User: A phenylalanine, the site's only aromatic residue, sits at one end of a mostly helical surface on the target, a putative YhgA-like transposase domain-containing protein from Selenomonas. The starting design is a 77-residue minibinder.

Target, possibly one domain of the protein: MKAHEREVMNMVGVEWDEKLFREAVFEDGLEQGLEQGRISAVLNMLKEKLPLEMIARISEMSVEKIREIGKTHSLL

Starting binder: SLREKRKKAFIEESTKFLEIFLKEVNEEKDPEEKERLIRIAIKNAEFGINKFEKFGFKKEDLIEKFLKILISELKNQ

A model of the two together, with the target as the first chain:
């Protein structure tokens, strides 16, 4: 099953797999960039010592997620 | 086009976070803390703008849009 899927993708890849791959990579990259920007903003707000509830409201993240981000980056 | 619609949706999501932040700023009564929150909001917006630039957004257009939101929200009483 995996080998068949890979071969079909290879056969399709010359024309529209390239188009679909480029669109998927663009959308995935844009989504990742937005998330990285949100994390950077949360880190900035943590460095400025804003209340965690306020950061959660601004970022639309749970306080638990914000604590996790802070601990991962040695800010909490 | 589909790409332009996706770009518009991501810009709208990013500006939503700025709008939420400015609501918090408008609730702050201490002028010094309010000014600090404004500086933080601007810095947060820069992180988003820098990430979007890689995907063909014109940085100047994004900055103008964010500034218009900032001015509009802070003038509102």
């Amino acid at each position: 099953m995996k080998a068949h899927e890979r071969e079909v993708m290879n056969m399709v890849g010359v024309e529209w797999d390239e188009k679909l791959f480029r669109e998927a990579v663009f959308e995935d990259g844009l989504e990742q960039g937005l998330e990285q920007g949100r994390i950077s903003a949360v880190l900035n707000m943590l460095k400025e010592k804003l209340p965690l509830e306020m950061i959660a409201r601004i970022s639309e993240m749970s306080v638990e997620k914000i604590r996790e981000i802070g601990k991962t980056h040695s800010l909490l | 086009s589909l790409r332009e619609k996706r770009k518009k949706a991501f810009i709208e999501e990013s500006t939503k976070f700025l709008e939420i932040f400015l609501k918090e700023v408008n609730e702050e009564k201490d002028p010094e803390e309010k000014e600090r929150l404004i500086r933080i909001a601007i810095k947060n917006a820069e992180f988003g703008i820098n990430k979007f630039e890689k995907f063909g957004f014109k940085k100047e257009d994004l900055i103008e849009k964010f500034l218009k939101i900032l001015i509009s929200e802070l003038k509102n009483q």

How do they fit together?

Reply: Every structure and binding change here is computed rather than measured. Two binder helices cover a surface running from the target's Phe26 to its Glu60. Each round is compared with the parent, the best design so far, and only replacements from an improved variant carry forward.

User: Predict how isoleucine in place of the binder's Leu37 affects complex formation.

Reply: Complex formation is predicted to be disfavoured. Leu37, on the second helix, rests against the target's Leu50 and Met54. The variant has no reliable pose, but isoleucine branches closer to the backbone and may fit that patch less well.

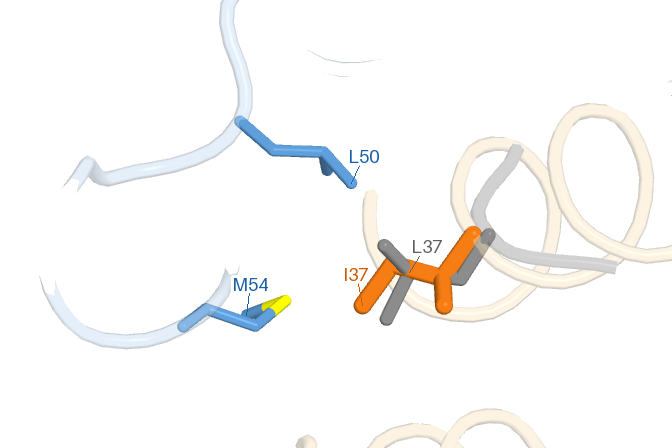
Isoleucine (orange) in place of Leu37 (gray), with the target's Leu50 and Met54 in blue. The close-ups each come from a single predicted structure, whose polar contacts are dashed; the discussion ignores those that don't recur across predictions.

User: With tryptophan in place of Leu37, how does the binder compare with the parent?

Reply: It is predicted to bind worse. Its placement is uncertain, though the large ring may crowd the target's Leu50 and Met54. Both rounds suggest that shape matters here as well as hydrophobicity.

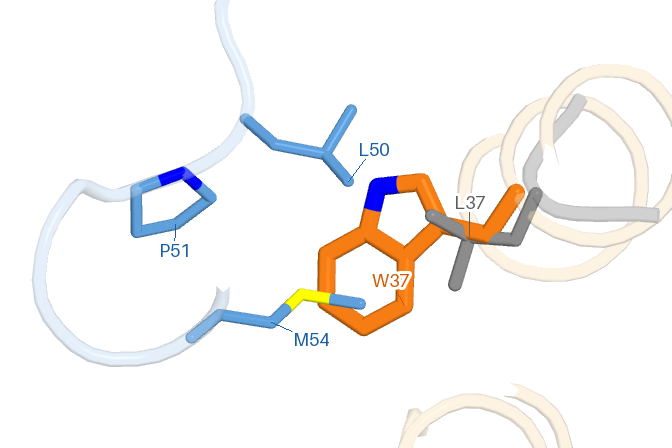
Tryptophan in place of Leu37, with the target's Leu50, Pro51 and Met54.

User: What do proline in place of Arg36 and tyrosine in place of Phe52 do to binding?

Reply: They weaken predicted binding. On the second helix, Arg36 forms a salt bridge with the target's Glu48 and hydrogen-bonds to its backbone, while Phe52 meets the target's Leu34. Proline cannot make those bonds and may distort the helix, but the new contacts are unclear and either replacement could be responsible.

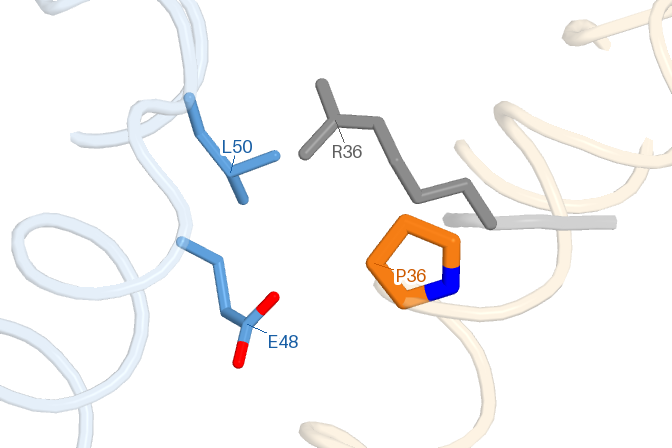
Proline in place of Arg36, with the target's Glu48 and Leu50.

User: Does aspartate in place of Glu24 lose or gain affinity?

Reply: It loses predicted affinity. Glu24, on the first helix, lies across the target's Met54 and Ile58 and pairs with its Arg57. No dependable pose emerges, but aspartate keeps the charge while dropping a methylene, so reach probably matters.

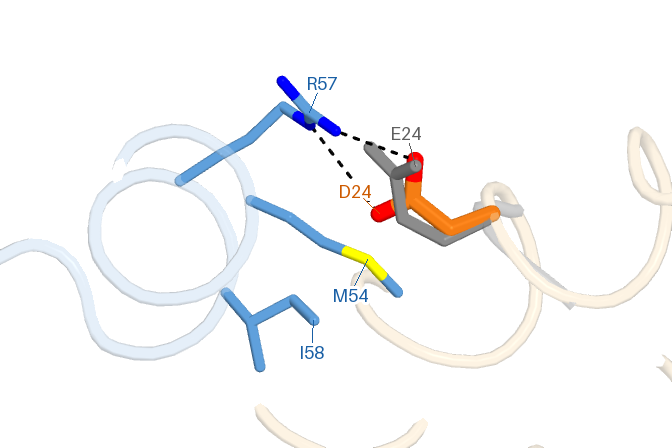
Aspartate in place of Glu24, with the target's Met54, Arg57 and Ile58.

User: I'm thinking about phenylalanine in place of Gly48. Worth it?

Reply: Probably, yes. A large gain in binding is predicted. Gly48, on the second helix, makes no lasting contact, whereas the new ring settles against the target's Leu34, Gly37 and Arg38. It plausibly fills the hollow left by that target glycine. The binder's Lys16 and Phe17 also gain packing, against the target's Glu60 and Met45 respectively. This becomes the parent.

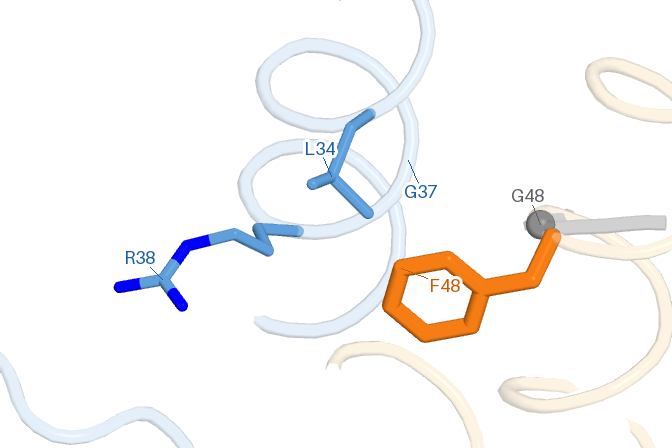
Phenylalanine in place of Gly48, with the target's Leu34, Gly37 and Arg38.

User: Predict the effect of glutamine in place of Asn44 with asparagine in place of Phe55.

Reply: Complex formation is predicted to be strongly disfavoured. The binder's Asn44 touches the target's Ala41 and hydrogen-bonds to the target's own Asn44. Further along the second helix, Phe55 covers the target's Phe26, Gly29 and Leu30. The variant cannot be placed reliably; a disturbed hydrogen bond and lost hydrophobic cover are both plausible causes.

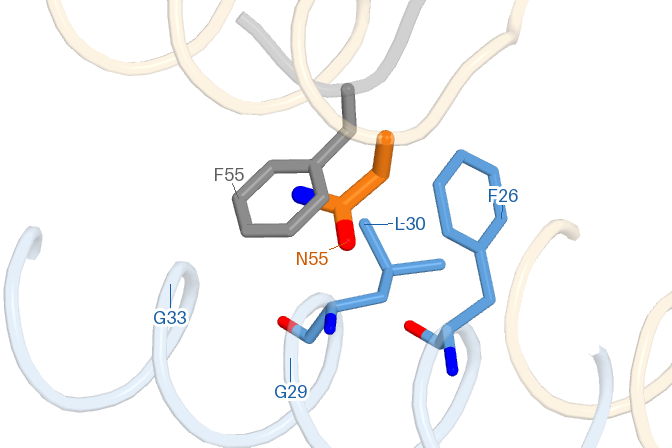
Asparagine in place of Phe55, with the target's Phe26, Gly29 and Leu30.

User: How does the binder compare after leucine in place of Arg36 and methionine in place of Lys43?

Reply: It is expected to bind far worse than the parent. Arg36 bonds to the target's Glu48, and Lys43, on the same helix, to the target's Asn44. The new arrangement is uncertain, but neither nonpolar side chain can donate those hydrogen bonds, which may explain the loss.

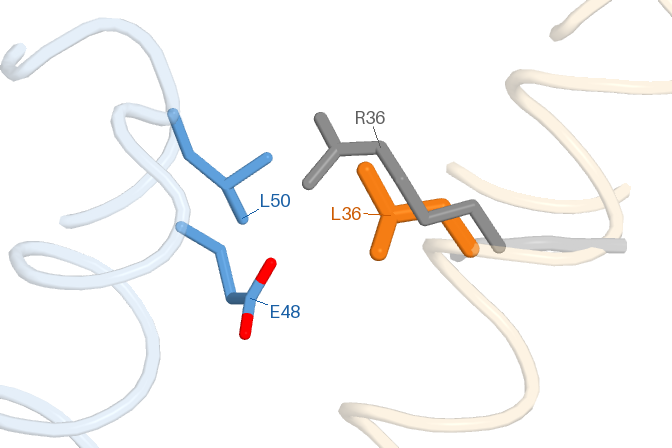
Leucine in place of Arg36, with the target's Glu48 and Leu50.

User: What do phenylalanine in place of Lys16 and lysine in place of Arg36 do?

Reply: They sharply weaken modelled binding, leaving no trustworthy pose. Phenylalanine cannot keep the first-helix salt bridge from Lys16 to the target's Glu60. Lysine retains the charge of Arg36 but may not hold both the side chain and backbone of the target's Glu48. The two effects cannot be separated.

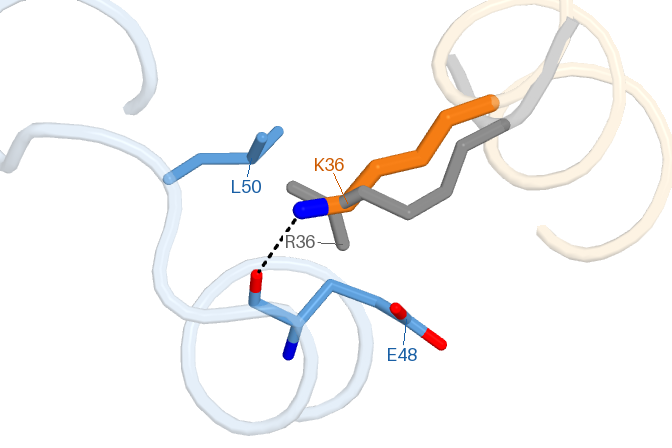
Lysine in place of Arg36, with the target's Glu48 and Leu50.

User: Does affinity rise or fall with aspartate in place of Phe17 and glutamine in place of Ile40?

Reply: Predicted affinity falls steeply. Phe17, on the first helix, nestles among the target's Arg38, Ala41, Met45, Ile58 and Ser59. Ile40, on the second, meets the target's Glu48 and Leu50. The new contacts are unresolved, but burying polar groups at these positions is probably costly.

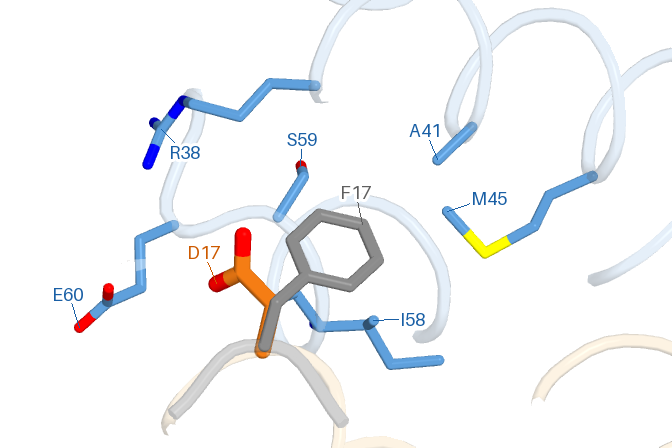
Aspartate in place of Phe17, laid onto the parent's pose, with the target's Arg38, Met45 and Ile58.

User: Is tyrosine in place of Phe10 worth trying?

Reply: Probably not; binding is predicted to fall. This first-helix ring keeps its contacts with the target's Leu30 and Leu34 and adds Glu31, while the binder's Lys16 loses packing against the target's Glu60. These small shifts do not clearly explain the result.

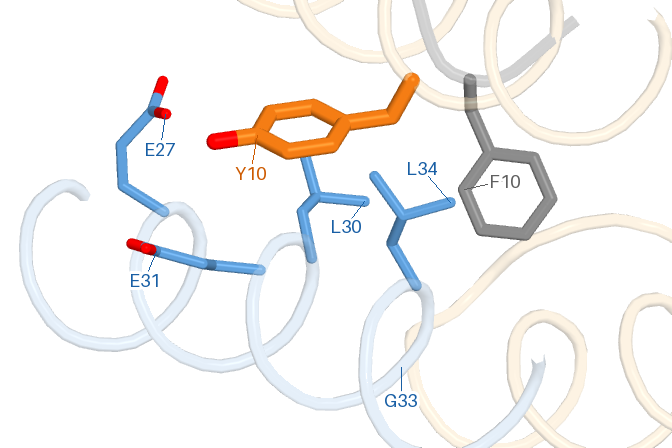
Tyrosine in place of Phe10, with the target's Leu30, Glu31 and Leu34.

User: Predict the outcome of aspartate in place of Glu24 with leucine in place of Lys51.

Reply: Complex formation is predicted to be heavily disfavoured. Asp24 still reaches the target's Met54 and Arg57 but loses Ile58. On the second helix, Lys51 lies against the target's Gly33 and Gln36, hydrogen-bonding to the latter, whereas leucine only grazes that area. Aspartate alone hurts the starting design, so it probably contributes.

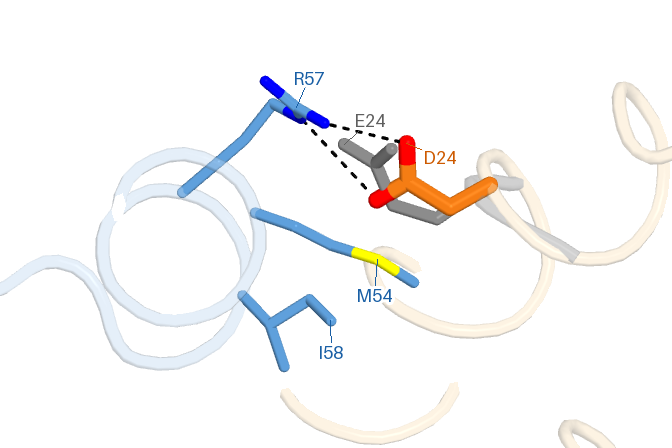
Aspartate in place of Glu24, with the target's Met54, Arg57 and Ile58.

User: With alanine in place of Ile40, how does the binder compare?

Reply: It is predicted to bind far worse than the parent. Its pose is unsettled, but a methyl group probably cannot span the target's Glu48 and Leu50 as isoleucine does. As a single replacement, this points to a need for bulk here.

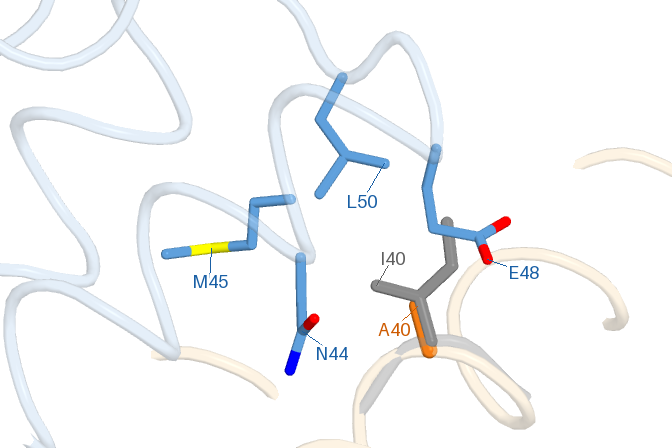
Alanine in place of Ile40, with the target's Glu48 and Leu50.

User: What do lysine in place of Ala9 and tyrosine in place of Phe10 do?

Reply: They strengthen predicted binding. Ala9, on the first helix, has no steady partner, whereas lysine forms a salt bridge with the target's Glu31. Tyr10 keeps the ring's contacts with the target's Leu30 and Leu34. Since tyrosine alone hurts this same parent, lysine likely supplies the gain. Both carry forward.

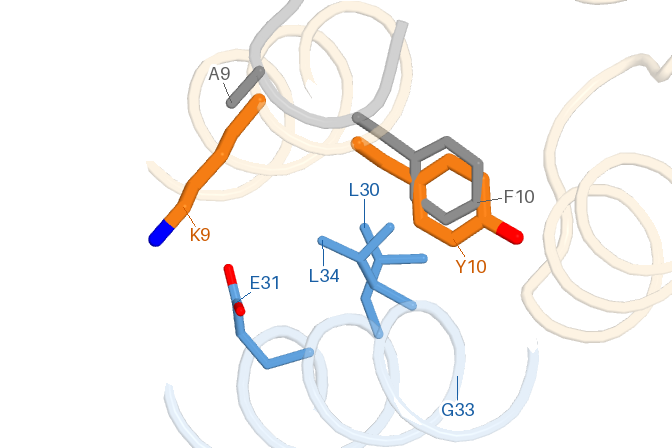
Lysine in place of Ala9 and tyrosine in place of Phe10, with the target's Leu30, Glu31 and Leu34.

User: Does the variant with glutamate in place of Phe47 and isoleucine in place of Lys51 lose or gain affinity?

Reply: It gains predicted affinity. Phe47, on the second helix, touches the target's Ser40, Ala41 and Asn44; glutamate keeps only Ser40. Ile51 stays against the target's Gly33 and Gln36 without lysine's hydrogen bond, while the binder's Lys43 regains one to the target's Asn44. Glutamate may suit this polar edge, but the contacts do not settle which replacement helps. Both enter the parent.

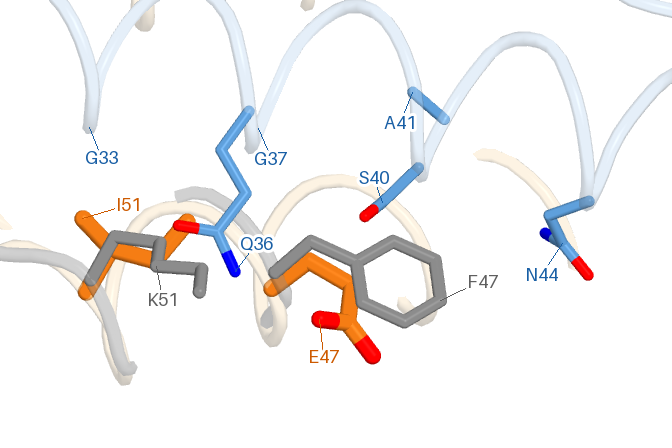
Glutamate in place of Phe47 and isoleucine in place of Lys51, with the target's Gly33, Gln36, Ser40 and Asn44.

User: How about leucine in place of Phe17 with isoleucine in place of Glu28? Worth it?

Reply: Probably not; binding is expected to drop. Leu17 keeps the target's Arg38, Ala41 and Ile58 but loses Met45 and Ser59. The binder's loop position 28 has no lasting target contact either way, so an underfilled pocket is the likelier, though unproven, cause. New salt bridges reach the target's Glu23, but the one to its Glu31 disappears.

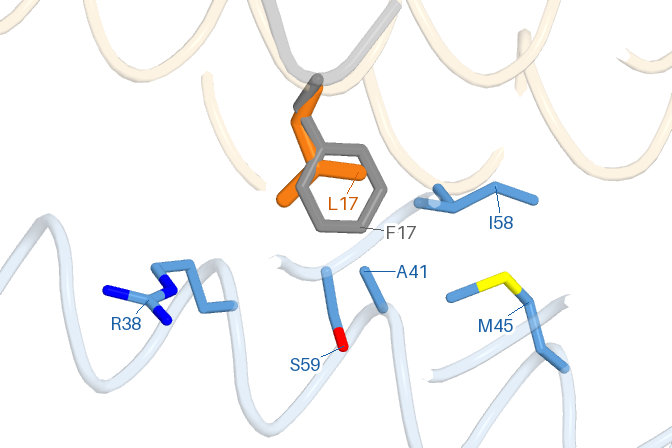
Leucine in place of Phe17, with the target's Arg38, Met45, Ile58 and Ser59.

User: Predict the effect of glycine in place of Phe48 and lysine in place of Ile51.

Reply: Complex formation is predicted to be strongly disfavoured. Glycine gives up the packing against the target's Leu34, Gly37 and Arg38, and Lys51 meets the target's Gly37 instead of Gly33 and Gln36. The binder's Glu47 gains hydrogen bonds, but its Lys9 loses the salt bridge. Given the earlier gain from Phe48 alone, removing that ring probably explains much of the loss.

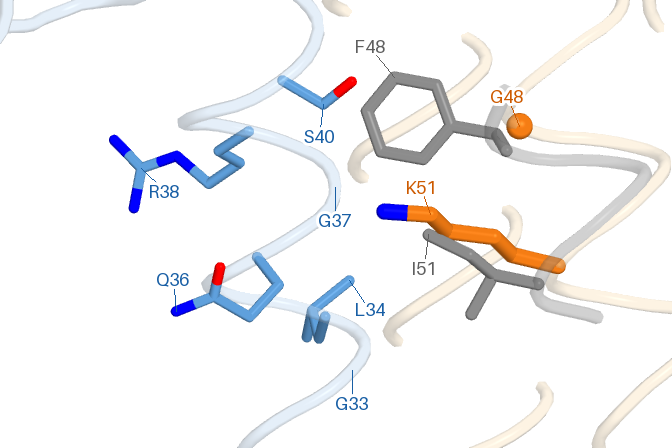
Glycine in place of Phe48 and lysine in place of Ile51, with the target's Gly33, Leu34, Gly37 and Arg38.

User: Which design is best overall?

Reply: The one carrying Lys9, Tyr10, Glu47, Phe48 and Ile51. It is predicted to bind far better than the start, with a confidently modelled interface.

Final binder: SLREKRKKKYIEESTKFLEIFLKEVNEEKDPEEKERLIRIAIKNAEEFINIFEKFGFKKEDLIEKFLKILISELKNQ

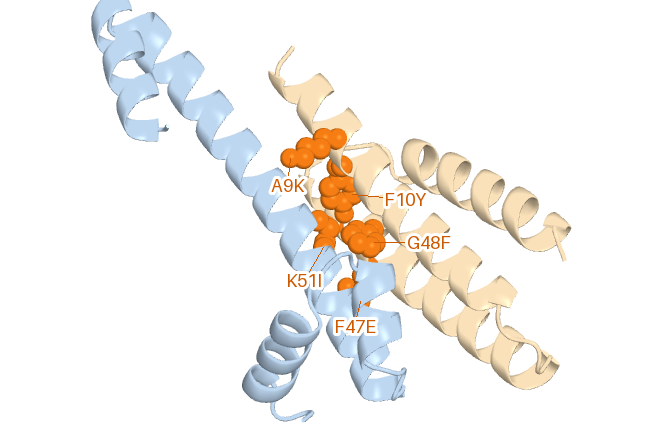
The whole final complex, with the target pale blue, the binder pale orange and side chains that differ from the start as orange spheres.

User: What does this target want from a binder?

Reply: The predictions favour a hydrophobic centre, with the binder's Phe48 over the target's Gly37 and its Phe17 against the target's Met45 and Ile58. Beside the target's Leu50, they favour the aliphatic shapes of the binder's Leu37 and Ile40.

Around that centre, they favour long, complementary charged side chains: the binder's Lys9, Lys16 and Arg36 facing the target's Glu31, Glu60 and Glu48, and its Glu24 facing the target's Arg57. Support for the binder's Lys16, Phe17, Arg36 and Phe55 comes only from paired replacements, and Glu47 and Ile51 are favoured as a pair.

On the binder, the predictions discourage emptying position 48, shrinking 17, 24 or 40, putting isoleucine or tryptophan at 37, making 17 or 55 polar, and giving up the bonds to the target's glutamates.